Designing a minibinder against a DUF3782 protein from Caldimicrobium thiodismutans

The target was a DUF3782 domain-containing protein from Caldimicrobium thiodismutans, or possibly one domain of it. Its site was largely helical, with contributions from strands and loops, and mixed hydrophobic side chains with charged ones.

Target sequence: MQRAKKSIRSKVALKEMLIRDLPELLKEDPLLKDYVASLFKENFADKRTTEEEIKALLEEIKNLRIESEKRWEEHSKRLEEHSQKLEELSQGNKILMEEILALRKRQDVQISALGARWGIKSEKTFRNAVKGLLEETFGVKVEHYETTDLEGEVFEGFPGKRVEIDLIIRNGELIVAEIKSSVSPGDVLLFEIKVKFFEKKEGRRVTRKIIISPMIDREAKSFCKSLGITFYTDVPDREEGL

Starting minibinder, 63 residues: DDEDEELLFEPALVPAARRLLPRNSDDDDDVSEEDLLRMAILIARIIMDIFDRDDLRRFRRRL

Predicted complex (target, then binder):
């Protein structure tokens, strides 16, 4: 079986070489051409039958060429159609990108307007409502903590600045909250620094850190997750890993 | 989570939070009725996260 497979491979290789090279070799070597012609004459008993077989072969070759040209034309049409579709998709993607950018710009304007409406008065109103509900209905203590950053630990390079945080005290838990009209990544980092300052100064450990804002930047949300800060915003409807 | 959804997401917290918002402060025209509703919803979500199910059930009976 191994020898039969090798013999078959050698025959295939020889066939391919003959098919590829024999026409040129016959043109280049008249003695080879005559020898091959004589082999055909010896092996074919009837010249008329041989001519009919050659004619049939030539017709088959002609038909194969026609079919190949037809398939090539069909493939060329498909390639042109695909090229046109790719161009249409590319143009559509440009339009969609422009619409996405326009939507983002409108959203940025709306976010800024909402942040402005929240303002300091809205933050105070929200804080008082949370305090009222927690204290009167749930019996939970809510404090507004204020201290002075004498050494500039919170506001780097600006000692003596005031630091304010909201505390929610429940059954030995200490929850620190920040309520802002809008929250940037810098706001999150500042909040974390304030919490650390509070823990150091008061010698107490904060159990939960929360940020409350109608407008929280996407990058700020990422910082919250990294720092173990829970955030709340006014657009909550999708469940995101709860 | 099935029973939880009806008991803990009961909308009673939103009206309670809305009643505590100072809508009657006439010198604060910055806060629209829509903004008040959004604040009440946020307050309710915070309360639901802070308190466990048993606390919320006790509170709901008083609402």
């Amino acid at each position: 079986m191994q020898r039969a497979k090798k013999s078959i491979r050698s025959k295939v290789a020889l066939k391919e070489m003959l098919i590829r090279d024999l026409p040129e070799l016959l043109k280049e070597d008249p003695l080879l051409k005559d020898y091959v012609a004589s082999l055909f004459k010896e092996n074919f008993a009837d010249k008329r039958t041989t001519e009919e077989e050659i004619k049939a072969l030539l017709e088959e070759i002609k038909n194969l060429r026609i079919e190949s040209e037809k398939r090539w034309e069909e493939h060329s049409k498909r390639l042109e159609e695909h090229s046109q579709k790719l161009e249409e998709l590319s143009q559509g993607n440009k339009i969609l990108m422009e619409e996405i950018l326009a939507l983002r710009k409108r959203q940025d304007v709306q976010i800024s307007a909402l942040g402005a409406r929240w303002g300091i008065k809205s933050e105070k109103t929200f804080r008082n409502a949370v305090k009222g509900l927690l204290e009167e209905t749930f019996g939970v203590k809510v404090e507004h903590y204020e201290t002075t950053d004498l050494e500039g630990e919170v506001f780097e390079g600006f000692p003596g600045k005031r630091v304010e945080i909201d505390l929610i005290i429940r059954n030995g838990e200490l929850i620190v909250a920040e309520i802002k009209s809008s929250v940037s990544p810098g706001d999150v980092l500042l909040f974390e620094i304030k919490v650390k300052f509070f823990e150091k100064k008061e010698g107490r450990r904060v159990t939960r850190k929360i940020i409350i804002s109608p407008m929280i930047d996407r990058e700020a949300k990422s910082f919250c997750k990294s720092l173990g800060i829970t955030f709340y915003t006014d657009v909550p409807d999708r469940e995101e890993g709860l | 989570d099935d029973e939880d959804e009806e008991l803990l997401f009961e909308p009673a917290l939103v009206p309670a939070a809305r009643r505590l918002l100072p809508r009657n402060s006439d010198d604060d025209d910055d806060v629209s009725e829509e903004d008040l509703l959004r604040m009440a919803i946020l307050i309710a979500r915070i309360i639901m996260d802070i308190f466990d199910r048993d606390d919320l059930r006790r509170f709901r009976r008083r609402l």

All structures and changes in binding described here came from computation, with nothing measured. Each design was built from, and compared with, the best one so far, called the incumbent. Replacements always refer to the binder.

1. Asp52Pro, in a loop, left predicted affinity about where it had been. The starting binder had no reliable placement on the target, and the new proline only grazed target Arg170. The starting sequence remained the incumbent.

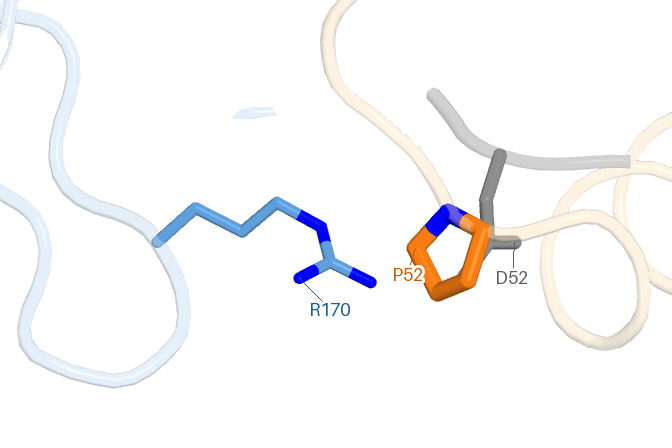
Asp52Pro beside target Arg170, with the old side chain in gray, the new one in orange and the target in blue. Here and below, any dashes link polar atoms that lie close in one sampled model; only those that persist from model to model count as bonds in the text.

2. With Leu13Trp, in helix 1, computed binding went down. Neither version could be placed on the target with confidence, so there were no dependable contacts to explain why the larger aromatic side chain did worse. Leucine stayed.

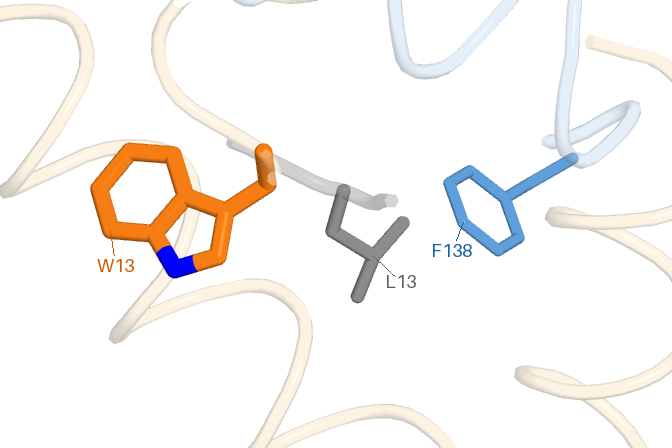
Leu13Trp, shown with target Phe138.

3. Asp28Arg reversed a charge in a loop and made little difference to the modelled interaction. The binding arrangement was uncertain both before and after, and the replacement was dropped.

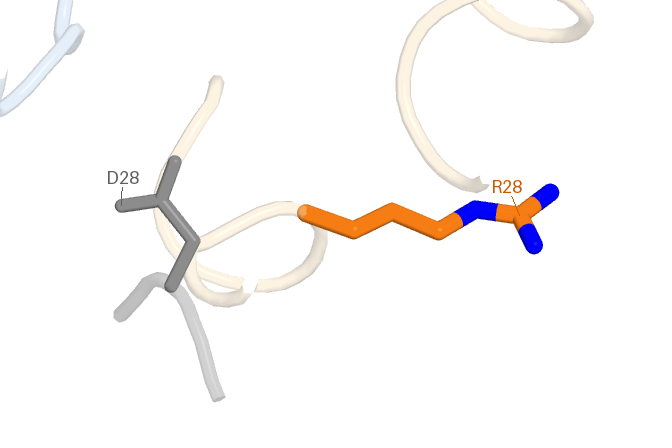
Asp28Arg, with the old binder laid onto the new pose and no target residue near enough to draw.

4. Pro11Val, in helix 1, increased predicted affinity. The binder now had a credible pose, in which Val11 rested against target Asn93 and Met97. Proline lacks the backbone amide hydrogen used in helical hydrogen bonding, so removing it may have steadied the helix while leaving a nonpolar side chain to meet the methionine. This design became the incumbent.

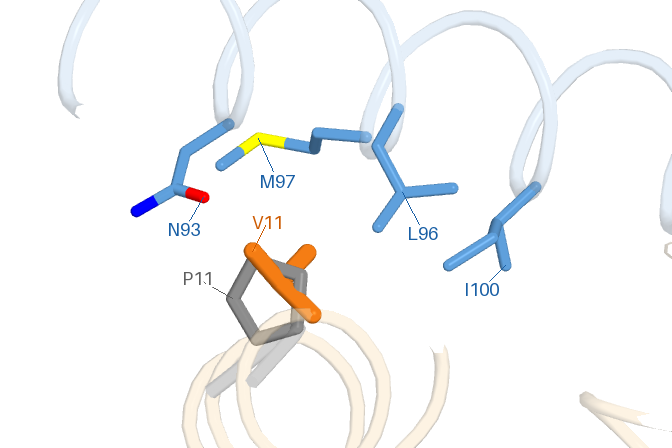
Pro11Val with target Asn93, Leu96, Met97 and Ile100, the old binder laid onto the new pose.

5. Glu6Ala and Val11Ala in helix 1, together with Asp55Glu in helix 3, left computed binding essentially level. Position 6 lost a faint touch on target Arg104, and Ala11 kept target Met97 but no longer reached Asn93. Glu55 preserved the salt bridge to target Arg170 and added a hydrogen bond to Asn171. Elsewhere, binder Leu8 picked up target Met97, and binder Arg38 left target Gln110. Valine seemed dispensable at position 11, though gains and losses may have cancelled. None of the three was kept.

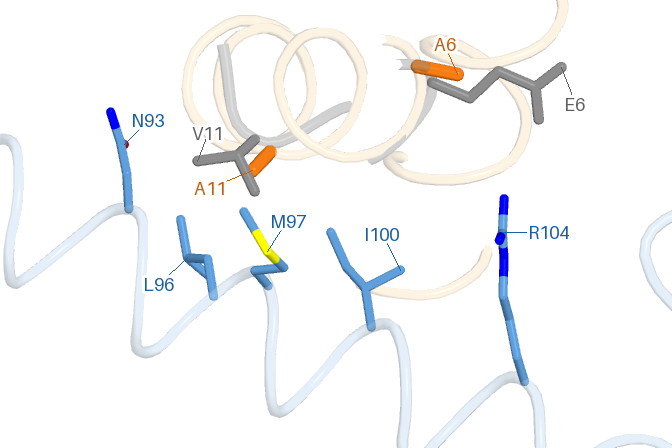
Val11Ala and Glu6Ala with target Asn93, Leu96, Met97, Ile100 and Arg104.

6. Pro15Arg and Leu20Gln, both in helix 1, made the modelled interaction stronger. Arg15 lay against target Leu96, as the proline had, and added a hydrogen bond to Asn93. Gln20 kept the leucine's contacts with target Ala129, Gly132 and Leu133 and hydrogen bonded to Glu136. Long polar side chains can do both jobs, packing with their stems and bonding with their tips. Other packing on target Leu96 and Leu133 appeared, while salt bridges to target Lys121 and Arg106 were lost. Both replacements were carried forward, their separate shares unknown.

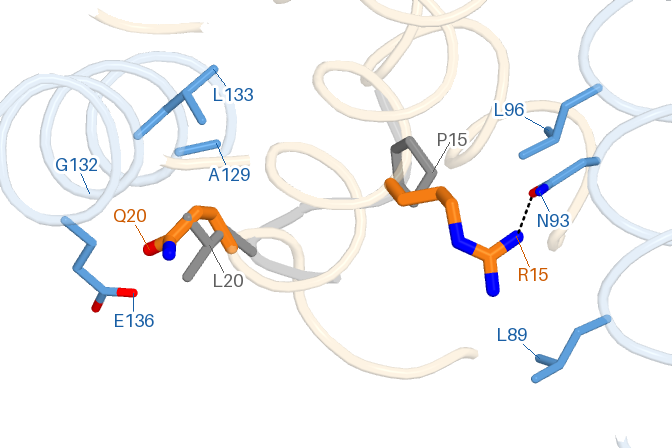
Leu20Gln and Pro15Arg with target residues including Asn93, Leu96, Ala129, Leu133 and Glu136.

7. Computed binding went up with Leu7Gln, in helix 1. Leucine had packed against target Met97, whereas glutamine only brushed it, so the local contact did not explain the gain. A small shift of the binder may have helped: its Arg15 gained a hydrogen bond to the backbone of target Gly92, and its Glu34 recovered packing on target Leu103 and a salt bridge to Arg106, although some packing on target Ile100 and Leu133 went. Gln7 joined the incumbent.

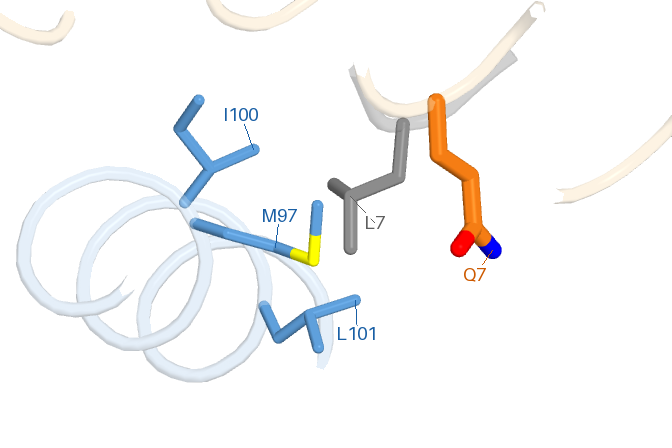
Leu7Gln with target Met97, Ile100 and Leu101.

8. Asp29Glu lengthened an acidic loop side chain, and predicted affinity hardly moved. Neither residue made lasting contact with the target. Binder Arg38 lost its packing on target Gln110 at no evident cost, and the incumbent stood.

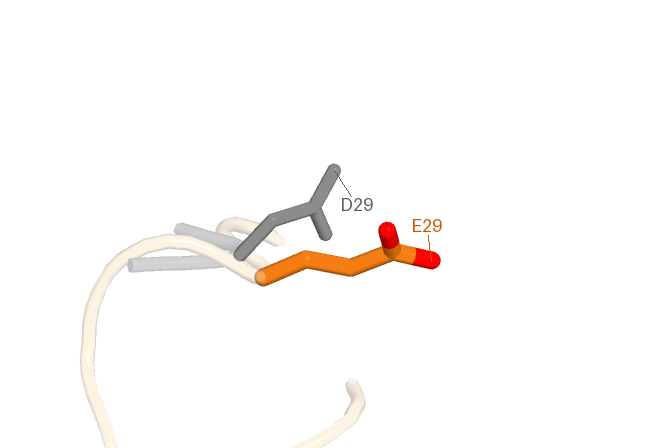
Asp29Glu, with no target residue close enough to show.

9. Met39Phe and Leu42Asp in helix 2, plus Leu63Met at the C-terminus, made the modelled interaction far weaker. In the incumbent, Met39 had lain against target Trp118 and Phe126, Leu42 against Phe126, Tyr232 and Thr233, and Leu63 against Thr137. The variant had no trustworthy pose at all. Asp42 was the likeliest culprit, since burying a carboxylate among aromatic rings strips away its water with little in return, but the replacements were not tested separately. All were discarded.

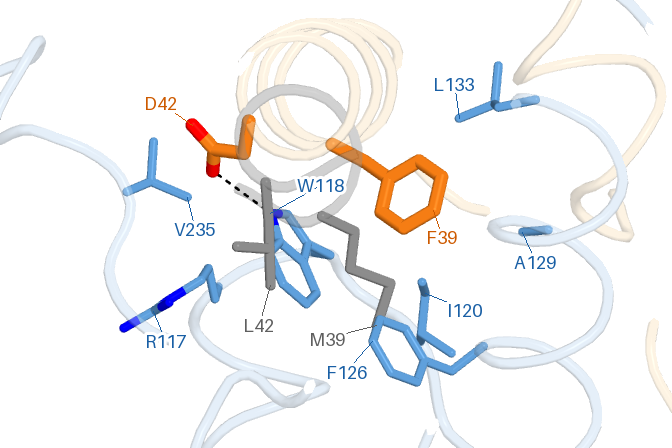
Met39Phe and Leu42Asp with target residues including Arg117, Trp118, Phe126 and Val235.

10. After Glu10Asp and Ala17Pro, both in helix 1, predicted affinity decreased sharply. Glu10 had formed a salt bridge with target Arg104 and Ala17 had just reached target Leu133, but now the binder could not be placed reliably. A proline within the helix may have distorted its binding face, though the shorter acid could also have contributed. The incumbent was unchanged.

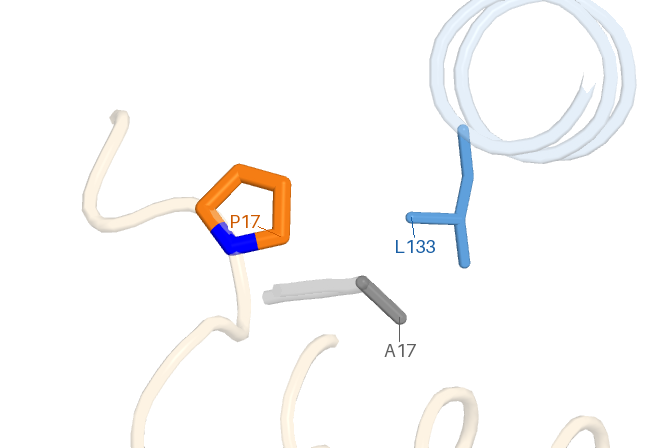
Ala17Pro with target Leu133, the variant laid onto the earlier design's pose.

11. Asp27Pro, in a loop, kept computed binding about the same. The aspartate had skimmed target Lys121, and the proline had no stable partner. Binder Asp29 came to rest on that lysine, while binder Arg38 lost its salt bridge to target Asp234. The loop apparently tolerated proline, but the replacement was not adopted.

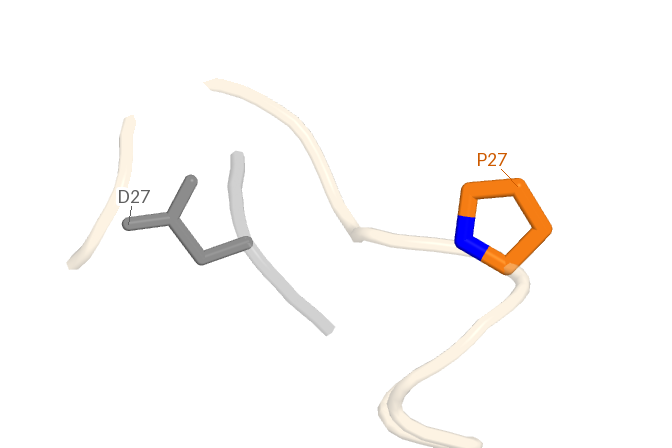
Asp27Pro, with the old binder superimposed on the new pose and no target residue within drawing range.

12. Asp27Asn, at the same position, produced no real change in predicted affinity. The glancing contact with target Lys121 disappeared again. Taken with the proline result, this suggested that the negative charge here contributed little. Asp27 stayed.

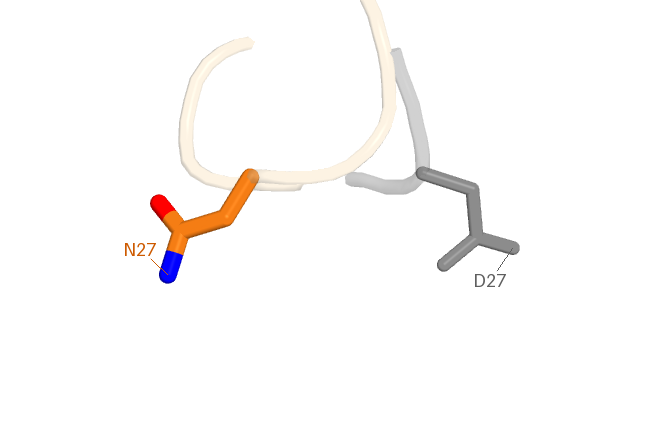
Asp27Asn, with the old binder laid onto the new pose and no target residue close enough to appear.

13. With Leu13Met and Ala17Val in helix 1 and Ile41Ala in helix 2, computed binding went down steeply. Position 13 still packed on target Phe138, and position 17 still grazed Leu133. Ala41, however, lost the isoleucine's contacts with target Ile100 and Val235. Binder Gln20 also came away from target Gly132, Leu133 and Glu136, while binder Ile47 gained Leu133. A cavity at position 41 was one plausible cause, and crowding of helix 1 by the branched valine was another. The set was rejected.

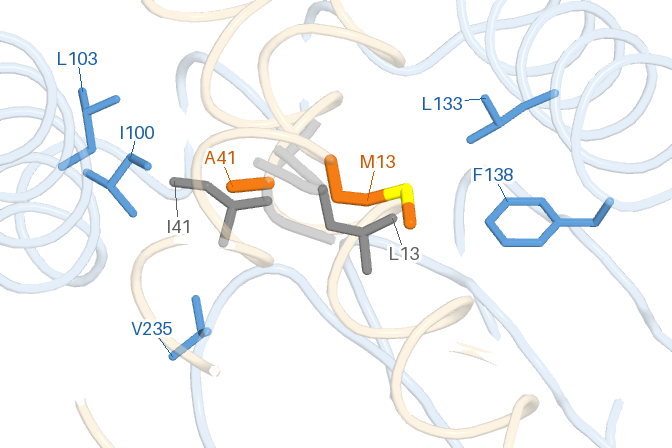
Leu13Met and Ile41Ala with target Ile100, Leu103, Leu133, Phe138 and Val235.

14. Asp29Ala removed a loop charge and left the modelled interaction about as strong as before. As with glutamate here, the residue found no steady partner, and binder Arg38 slipped off target Gln110. Neither length nor charge seemed to matter much at this position, and Asp29 was retained.

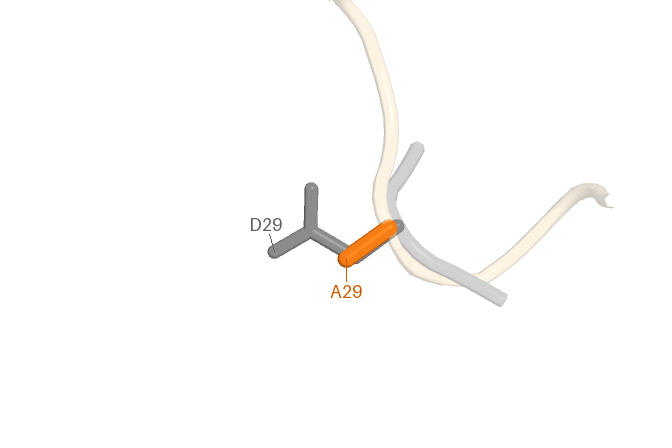
Asp29Ala, with no target residue near enough to draw.

15. Glu6Asp and Glu10Leu in helix 1, with Val31Leu in a loop, increased predicted affinity. Position 6 had no lasting target contact in either form. Position 10 traded its salt bridge to target Arg104 for a light touch on Ile100, and Leu31 brushed target Arg117 as well as Ser122, which valine had already reached. Binder Leu56 gained packing on target Phe138, while binder Val11 lost target Leu96. These modest changes did not clearly explain the gain, but the salt bridge was evidently expendable. All three replacements were kept.

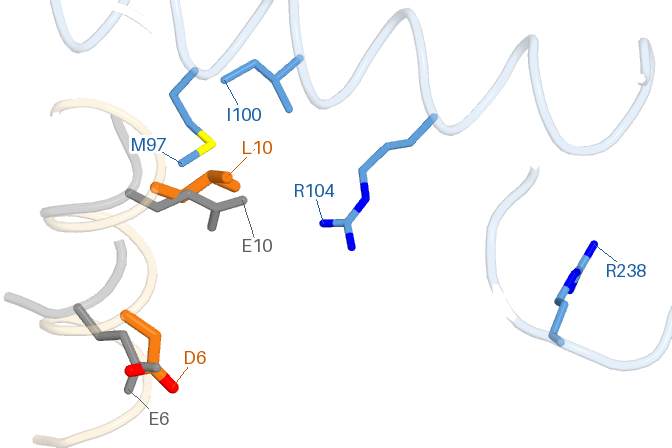
Glu10Leu and Glu6Asp with target Met97, Ile100, Arg104 and Arg238.

16. The modelled interaction got stronger with Asn24Phe in helix 1, Asp49Gly in helix 2 and Phe51Ile in the following loop. Asn24 had made no steady contact, whereas Phe24 packed against target Thr125, Asn128 and Ala129 and made a backbone hydrogen bond to Thr125. Gly49 kept the backbone hydrogen bond to target Arg208 but lost Tyr232. Ile51 held on to target Leu134, Phe138 and Arg170 but gave up Val140. Binder Arg18 and Arg23 formed salt bridges to target Glu99 and Glu136, respectively, while binder Pro22, Asp35 and Met39 shed some packing. The surface newly covered by Phe24 was a plausible source of the gain, although no design isolated it. This set became the incumbent.

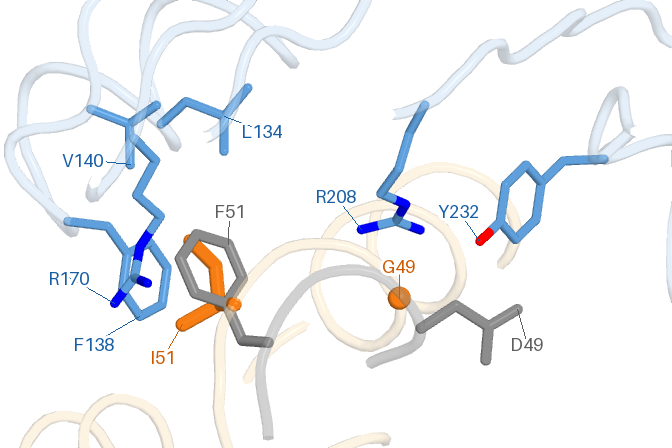
Phe51Ile and Asp49Gly with target Leu134, Phe138, Val140, Arg170, Arg208 and Tyr232.

17. Ile46Val, in helix 2, left computed binding roughly unchanged. The shorter side chain kept target Ile212 and Tyr232 but lost Phe126. Its neighbors may have compensated: binder Leu42 reached target Ile212, binder Ile50 reached target Leu134, and binder Arg45 exchanged packing on target Pro236 for a salt bridge to Asp237. Ile46 stayed.

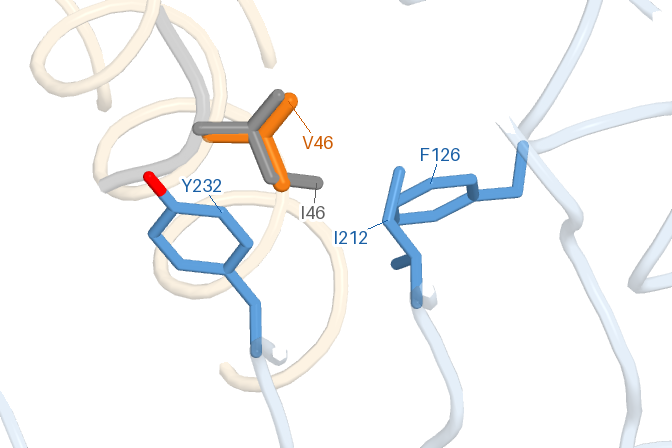
Ile46Val with target Phe126, Ile212 and Tyr232.

The best overall was design 16, with a confidently modelled interface and far higher predicted affinity than the start. It carried Glu6Asp, Leu7Gln, Glu10Leu, Pro11Val, Pro15Arg, Leu20Gln, Asn24Phe, Val31Leu, Asp49Gly and Phe51Ile.

Final sequence: DDEDEDQLFLVALVRAARRQLPRFSDDDDDLSEEDLLRMAILIARIIMGIIDRDDLRRFRRRL

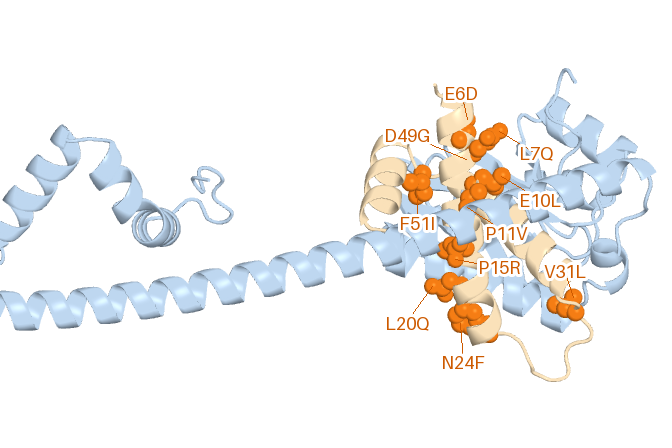
The final complex, with the target in pale blue, the binder in pale orange and side chains that differ from the start as orange spheres.

The predictions favored a binder with a hydrophobic face on helix 2. Met39, Leu42, Ile43 and Ile46 gathered around target Phe126, Ile41 met target Ile100, and Ile50 lay on the target strands at Ile168, Ile175 and Ile210. Binder Leu13, Ile47, Ile51, Leu56 and Phe59 surrounded target Phe138. On helix 1, the favored designs had a small nonpolar residue at 11, long hydrogen-bonding side chains at 15 and 20, and an aromatic ring at 24, though the last three arrived in combinations. Complementary charges completed the interface, with binder Arg18, Arg23 and Arg38 facing target Glu99, Glu136 and Asp234, and binder acids facing target Arg106, Arg117, Lys121 and Arg170.

Judging from grouped replacements, the predictions argued against a charge at 42, alanine at 41, and proline or valine at 17. Tryptophan at 13 was disfavored in the starting background, and the replacements tried at loop positions 27 to 29 brought no computed benefit.